User: The target is a cyanobacterial glutaredoxin, from a family of small redox proteins, and the binder is a nanobody.

Target: MIELFMLDYCGYCQKVMEYLNIHKIPYKKIDISDKANEEALIRIGGKRQVPFIVDKEHGIEMYESKVIIEYLKTLK

Starting binder: QVQLQESGGGLVQAGGSLRLSCAASGNVSRIKDMGWYRQAPGKEREFVAGINSGGITFYADSVKGRFTISRDNAKNTVYLQMNSLKPEDTAVYYCAVLLRSRDSGSSVEDYWGQGTQVTVSS

In silico complex, binder last:
Amino acid sequence: MIELFMLDYCGYCQKVMEYLNIHKIPYKKIDISDKANEEALIRIGGKRQVPFIVDKEHGIEMYESKVIIEYLKTLK
Amino acid sequence: QVQLQESGGGLVQAGGSLRLSCAASGNVSRIKDMGWYRQAPGKEREFVAGINSGGITFYADSVKGRFTISRDNAKNTVYLQMNSLKPEDTAVYYCAVLLRSRDSGSSVEDYWGQGTQVTVSS
């Protein structure tokens, strides 16, 4: 179960979503244009920065689109 | 600091076209992504279109094929060409920019315009 904190117009977020969609990895979008979601992003990750993922199943949290994509490759 | 100025809104008949512009000024060297959102009365603000610094575009499904986003990096200006307008496109349209992160990632240091009204009559 991947939760992705994102903004639609963010190019790096689009790259992560494209990878998730192409490889059929289920995820929940958490759109930080909603103030409550932005606050949760900062509380959980410590930075106002996207993309950010939470993978509760594996106890993983991370920023950075490149790092996130490399992590997602390990799940396949 | 980045300041955004939208223009090009107005009243148009269904089936018509409008072109929105948004010029950025101030500390523009860090602008990475640019985009448009819209908000109709009584509804949540929704994504319309985005474009990254390399020219790759992203669209909401509701506007694909009808709207085209483009940018002029020399002028730090983003445009939204809106064709085949429908009454459902009536909204205040907001321009937004997202700045580069100095940490080799995406920053949520963003700036928003004040909005321009688009009204599509049936």
């Amino acid at each position: 179960m991947i939760e992705l904190f994102m903004l639609d117009y963010c190019g790096y977020c689009q790259k992560v979503m494209e990878y998730l969609n192409i490889h059929k990895i289920p995820y929940k979008k958490i759109d930080i244009s909603d103030k409550a979601n932005e606050e949760a992003l900062i509380r959980i990750g410590g930075k106002r920065q996207v993309p950010f993922i939470v993978d509760k199943e594996h106890g993983i949290e991370m920023y950075e689109s490149k790092v996130i994509i490399e992590y997602l490759k390990t799940l396949k | 600091q980045v300041q955004l100025q939208e223009s090009g809104g107005g009243l148009v008949q269904a089936g018509g076209s409008l072109r929105l512009s948004c010029a950025a000024s101030g500390n523009v060297s860090r602008i990475k992504d640019m985009g448009w959102y819209r908000q109709a009365p009584g509804k949540e603000r929704e994504f319309v279109a985005g474009i990254n610094s390399g020219g790759i575009t992203f669209y909401a499904d509701s506007v694909k094929g009808r709207f085209t986003i483009s940018r002029d990096n020399a002028k730090n200006t983003v445009y939204l060409q809106m064709n085949s307008l429908k009454p459902e496109d009536t909204a205040v349209y907001y321009c937004a920019v997202l700045l580069r992160s100095r940490d080799s990632g995406s920053s949520v240091e963003d700036y928003w315009g004040q909005g321009t009204q688009v009204t599509v009559s049936s």

What does the site look like?

Reply: It includes the target's L7 to Y12 stretch, the K47 to P51 loop, and Y63 to K66. Initially, the binder's D33, Y37, F47, A96 and L98 surround target Y9, while its D110 forms a salt bridge with target R48. Numbering is sequential along each chain, not an antibody scheme. Every structure and outcome here comes from computation, with nothing measured in an assay.

User: Call the best design so far the template. Is the design with G to P at binder position 105 predicted to bind worse than the start?

Reply: No, far better, and it becomes the template. This CDR3 glycine grazes the target's Q49 and E64, and proline grazes only E64. However, the binder's S101 and S104 gain hydrogen bonds to Q49, although V108 loses a backbone bond with target R48. Proline restricts the backbone, so it may hold the loop in a useful shape.

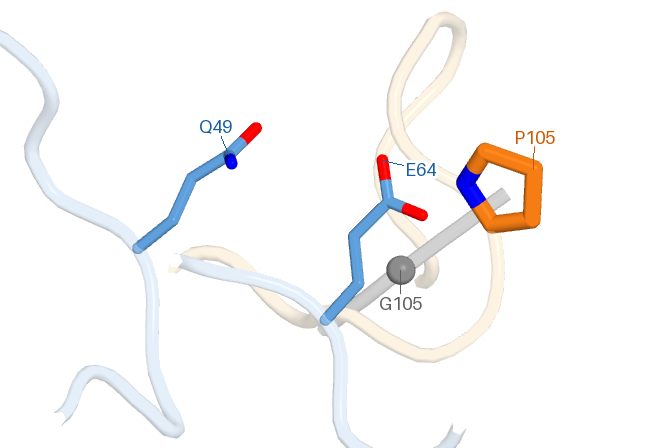
G to P at position 105 near target Q49 and E64, with the old side chain gray, the new one orange and target residues blue. Only one of the repeated predictions is pictured each time, with dashes for its possible hydrogen bonds; the text goes by what most predictions agree on, which may be fewer bonds.

User: Would F to E at position 58 change predicted binding?

Reply: No, essentially not, so the template stays. In CDR2, phenylalanine rests against the target's Q14, whereas glutamate hydrogen-bonds to it. Glutamine's amide can accommodate either partner, which may explain the even trade.

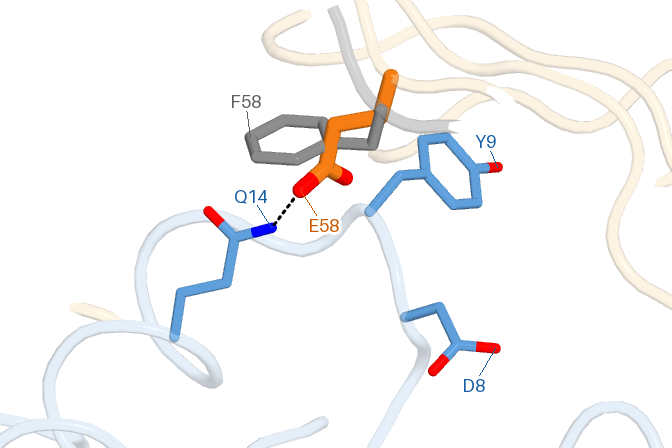
F to E at position 58, with target D8, Y9 and Q14.

User: Do L to F at 98, D to E at 103 and S to A at 106 make a stronger predicted binder?

Reply: No, a far weaker one, with no reliable placement on the target. In the template's CDR3, L98 lies against target Y9 and C10, D103 has no lasting contact, and S106 hydrogen-bonds to target S65 and K66. Alanine lacks the hydroxyl involved in that network, a plausible cost, but these swaps aren't separated.

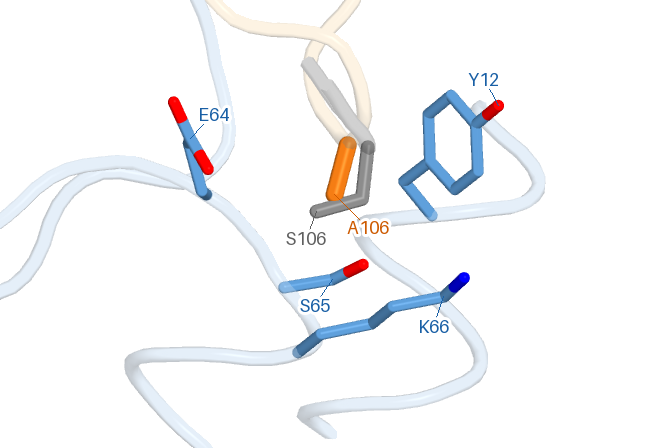
S to A at position 106, with target Y12, E64, S65 and K66.

User: Does S to N at position 101 weaken predicted binding?

Reply: Yes, it is weaker. Both side chains hydrogen-bond to the target's Q49, but the binder's E109 loses its packing against Q49, and W112 its contact with target S33. The larger amide may keep its own bond while nudging the rest of CDR3.

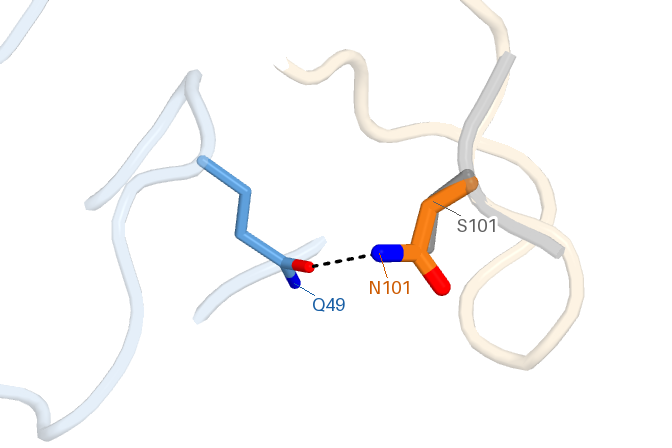
S to N at position 101, with target Q49.

User: Which way does predicted binding move with V to W at 97, S to Q at 101 and S to I at 107?

Reply: Sharply downward, and no dependable complex emerges. In the template, V97 skims target Y9, S101 bonds to target Q49, and S107 sits against Q49 while bonding to the backbone of target E64. All three CDR3 replacements are larger, so crowding is possible, though none can be singled out.

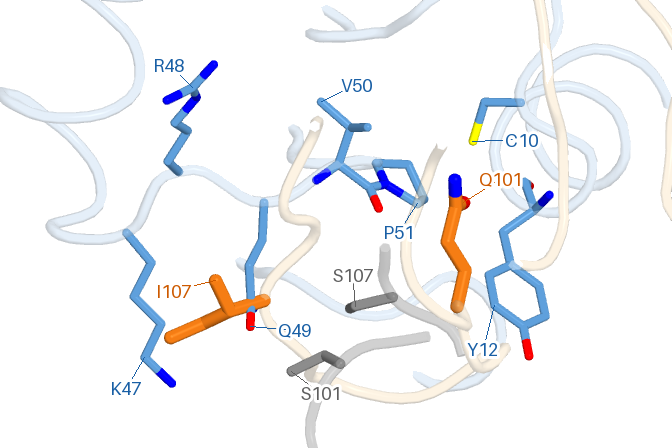
S to I at 107 and S to Q at 101, overlaid on the template's pose, with target C10, Y12 and K47 to P51.

User: Is the design with G to Q at 50, S to I at 107 and D to M at 110 predicted to be worse?

Reply: Yes, far worse, with its position on the target uncertain. Glutamine adds bulk where CDR2's G50 brushes target Y9, isoleucine removes S107's hydroxyl, and methionine cannot form D110's salt bridge with target R48. The swap at 107 recurs from the previous design, making it suspect without isolating it.

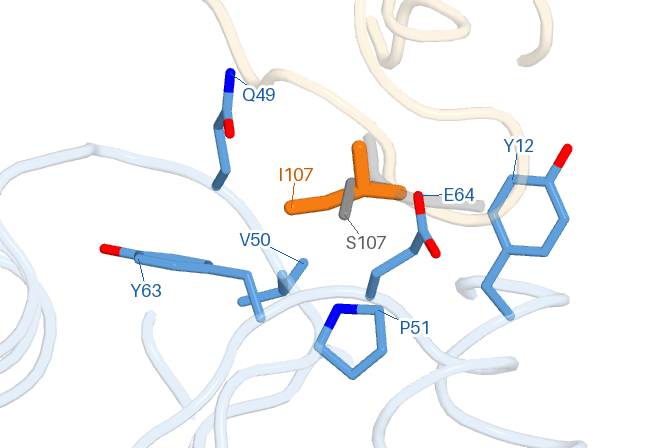
S to I at position 107, with target Y12, Q49, V50, P51, Y63 and E64.

User: Would R to E at position 100 make any difference to predicted binding?

Reply: Yes, it binds more strongly in the model and becomes the template. This CDR3 arginine hardly reaches the target's Y12, while glutamate lies against it and forms a hydrogen bond. A carboxylate suits a tyrosine hydroxyl, which probably helps. The binder's S107 also gains a bond to target Q49, though S106 loses bonds to the backbone of target S65 and K66.

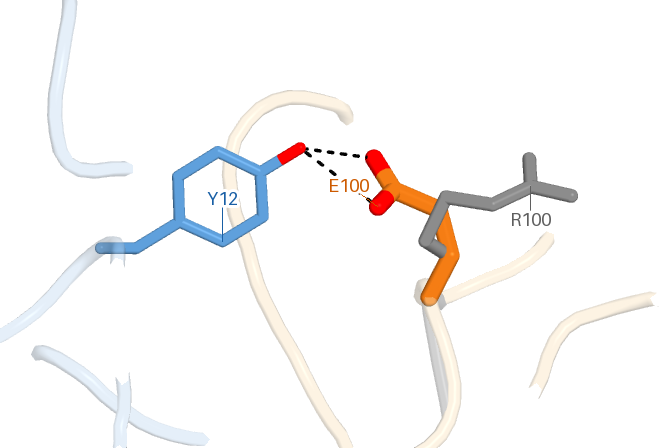
R to E at position 100, with target Y12.

User: Is the design with G to A at 35, A to D at 96 and S to Y at 104 a stronger predicted binder?

Reply: No, it is much weaker. In CDR1, alanine presses on target Y9, which glycine only skims. Aspartate at 96 hydrogen-bonds to Y9, as alanine's backbone does in the template. Tyrosine at 104 spreads over target K47, Q49, Y63 and E64 but gives up serine's bonds to K47 and Q49. Those losses, or a charge tucked beside Y9, could outweigh the added contact.

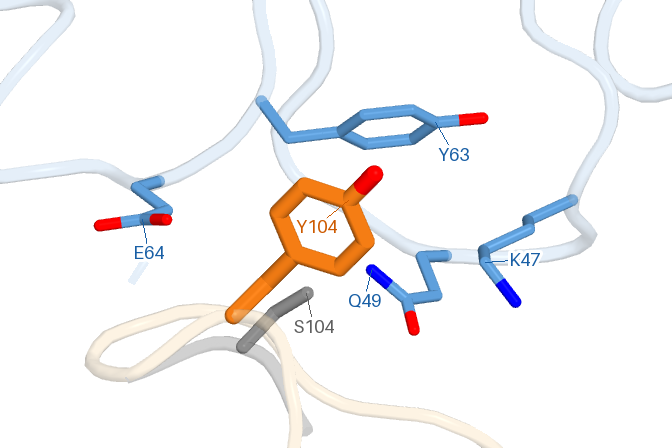
S to Y at position 104, with target K47, Q49, Y63 and E64.

User: Does L to I at position 98 make the predicted binding weaker?

Reply: Yes, far weaker, and the model cannot settle on a docking arrangement. Leucine fits against the target's Y9 and C10. Isoleucine is the same size and similarly hydrophobic but branches nearer the backbone, so shape appears critical here.

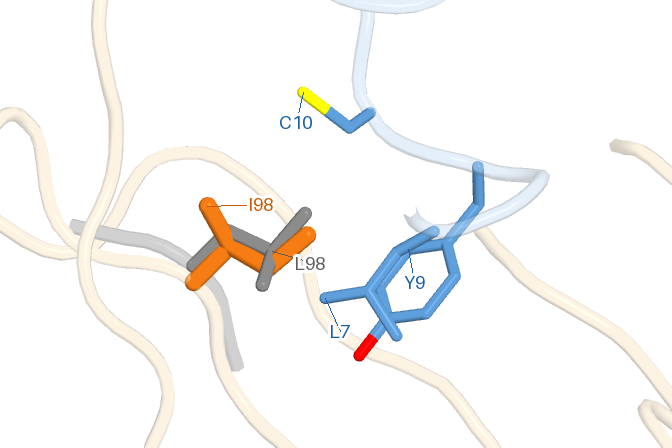
L to I at position 98, with target L7, Y9 and C10.

User: In which direction do N to D at 52, E to R at 100 and D to P at 110 shift predicted binding?

Reply: Upward, and all three enter the template. Position 52 in CDR2 has no persistent target contact either way, and restoring arginine at 100 gives up the bond to target Y12. Proline at 110 still lies against target L7 and R48, replacing the salt bridge with a backbone hydrogen bond to R48. It also removes a negative charge near target E38. That relief, with a stiffer loop, could explain the gain, but no design isolates it.

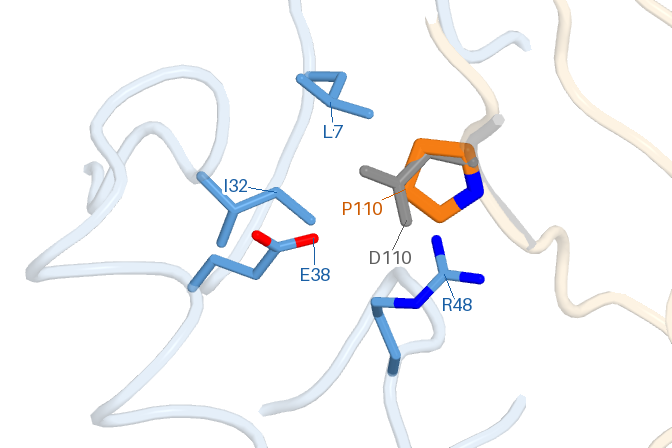
D to P at position 110, with target L7, I32, E38 and R48.

User: Is D to R at position 103 predicted to be worse than this template?

Reply: Yes, it is worse. Either residue only brushes the target's E64, so arginine gains no salt bridge. The binder's S104 bonds to E64 but loses target K47, and its S106 and E109 lose bonds to target S65 and Q49, respectively. The charge reversal seems to rearrange its CDR3 neighbors.

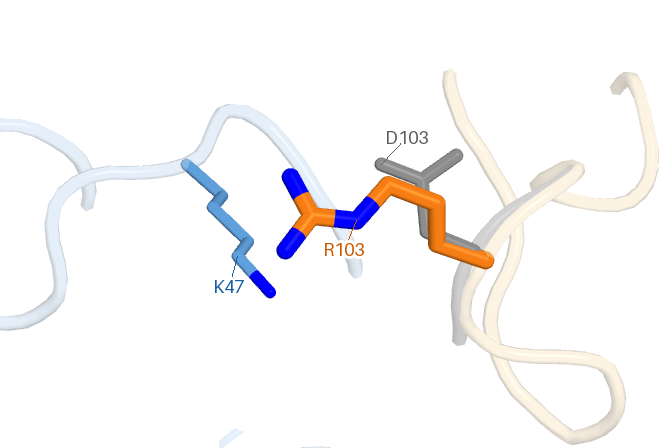
D to R at position 103, with target K47.

User: Would P to G at position 105 leave predicted binding any different?

Reply: Yes, weaker. Proline has only a glancing contact with target E64, and glycine adds a backbone bond to target Y12. Yet the binder's S104 loses its bonds to target K47 and Q49, and S106 loses one to target S65. This supports the idea that proline helps by positioning its neighbors.

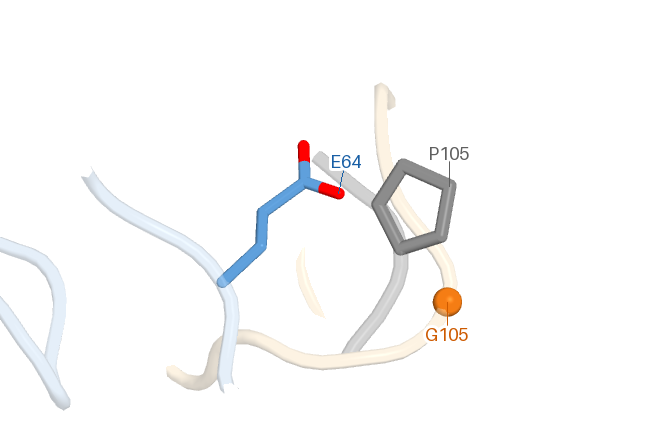
P to G at position 105, with target E64.

User: Does Y to V at position 111 give a stronger predicted binder?

Reply: No, a weaker one. This CDR3 tyrosine just reaches the target's R48, and valine makes no steady contact. Farther away, the binder's contacts with target Y9 shift, and its D33 loses a bond to the backbone of target G11. The ring may support the loop's shape, since its direct contact explains little.

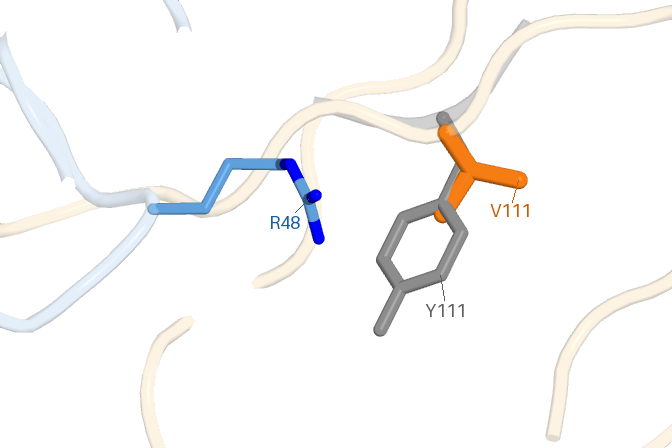
Y to V at position 111, with target R48.

User: Is predicted binding weakened by K to Y at position 32?

Reply: Yes, it is. Both residues lie against the target's Y12 from CDR1, so the aromatic ring finds no new partner. The binder's E109 loses its bond to target Q49, but the contacts offer no clear reason why.

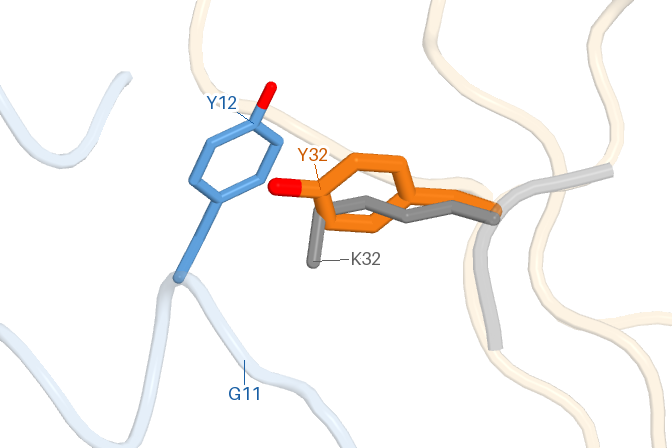
K to Y at position 32, with target G11 and Y12.

User: Which way does predicted binding go with L to F at position 98 alone?

Reply: Downward. Phenylalanine keeps leucine's contacts with target Y9 and C10 and also reaches target L7. However, the binder's contacts around Y9 rearrange, and its D33 loses the bond to target G11. As with isoleucine, a different hydrophobic shape seems to fit less well, though the cost is smaller.

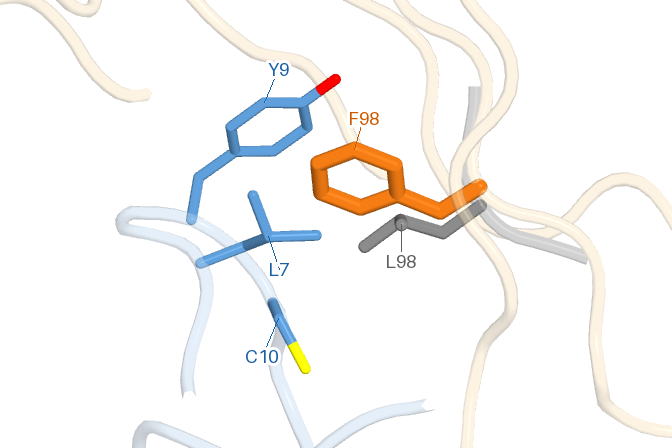
L to F at position 98, with target L7, Y9 and C10.

User: Is the design with G to S at 35, G to R at 50 and S to V at 107 predicted to bind worse?

Reply: Yes, far worse, with no trustworthy pose. Both glycines border target Y9, where side chains may not fit. Valine also removes the hydroxyl at 107, beside target Q49 and E64. Any of these could contribute.

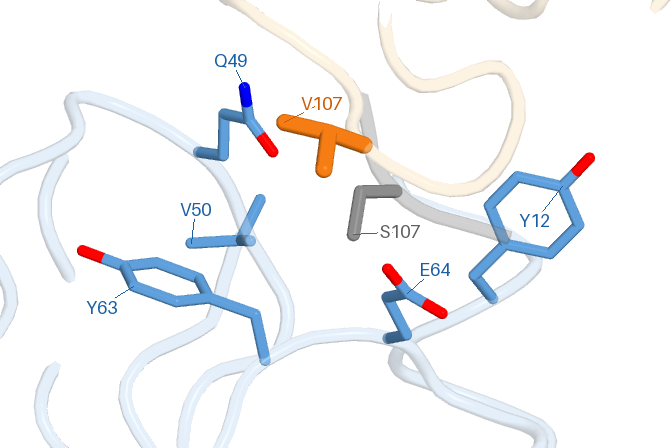
S to V at position 107, overlaid on the template's pose, with target Y12, Q49, V50, Y63 and E64.

User: Would G to W at position 35 alter predicted binding?

Reply: Yes, it is far weaker, and the binder has no convincing placement. Glycine lightly contacts target Y9, and tryptophan probably fills space that Y9 needs. This fits the poor predictions for designs containing alanine or serine here, although those carry other swaps.

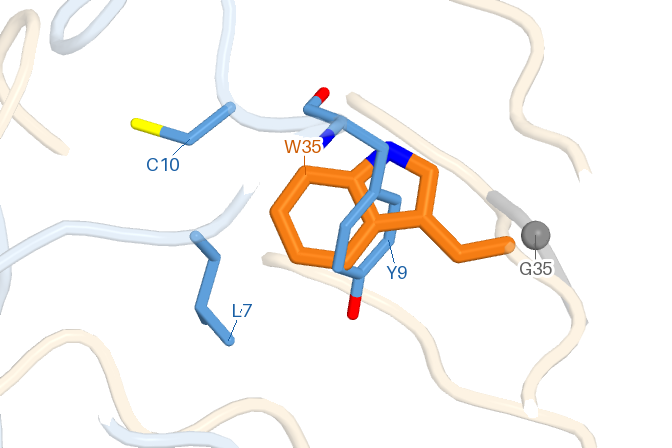
G to W at position 35, overlaid on the template's pose, with target L7, Y9 and C10.

User: Which design is best overall, and what does this target want?

Reply: The best carries N to D at 52, G to P at 105 and D to P at 110, with position 100 back to arginine. It is predicted to bind far better than the start, with a confidently modelled interface.

Final binder: QVQLQESGGGLVQAGGSLRLSCAASGNVSRIKDMGWYRQAPGKEREFVAGIDSGGITFYADSVKGRFTISRDNAKNTVYLQMNSLKPEDTAVYYCAVLLRSRDSPSSVEPYWGQGTQVTVSS

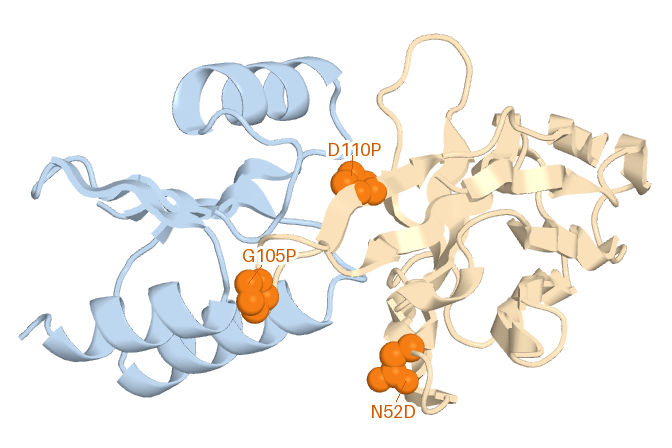
The final complex, with the target pale blue, the binder pale orange and side chains that differ from the start as orange spheres.

The predictions favor a close-fitting cradle for target Y9, formed by the binder's D33, Y37, F47, A96, V97 and L98. Leucine outperforms both alternatives tried at 98, and glycines at 35 and 50 appear to leave needed room, with direct evidence only at 35.

Along CDR3, they favor small polar side chains. Serines at 101, 104, 106 and 107 hydrogen-bond across target K47, Q49 and E64 to K66, although only 101 is tested alone. Binder V108 supplies hydrophobic contact with target C10, Y12 and V50. Proline is favored at 105 and fits at 110, where a salt bridge to target R48 appears dispensable.

Position 58 accepts phenylalanine or glutamate, and glutamate at 100 helps in the one setting where it is tested alone. The predictions favor keeping K32, D103 and Y111, and avoiding extra bulk beside target Y9 or swaps that disturb the serines' hydrogen bonds.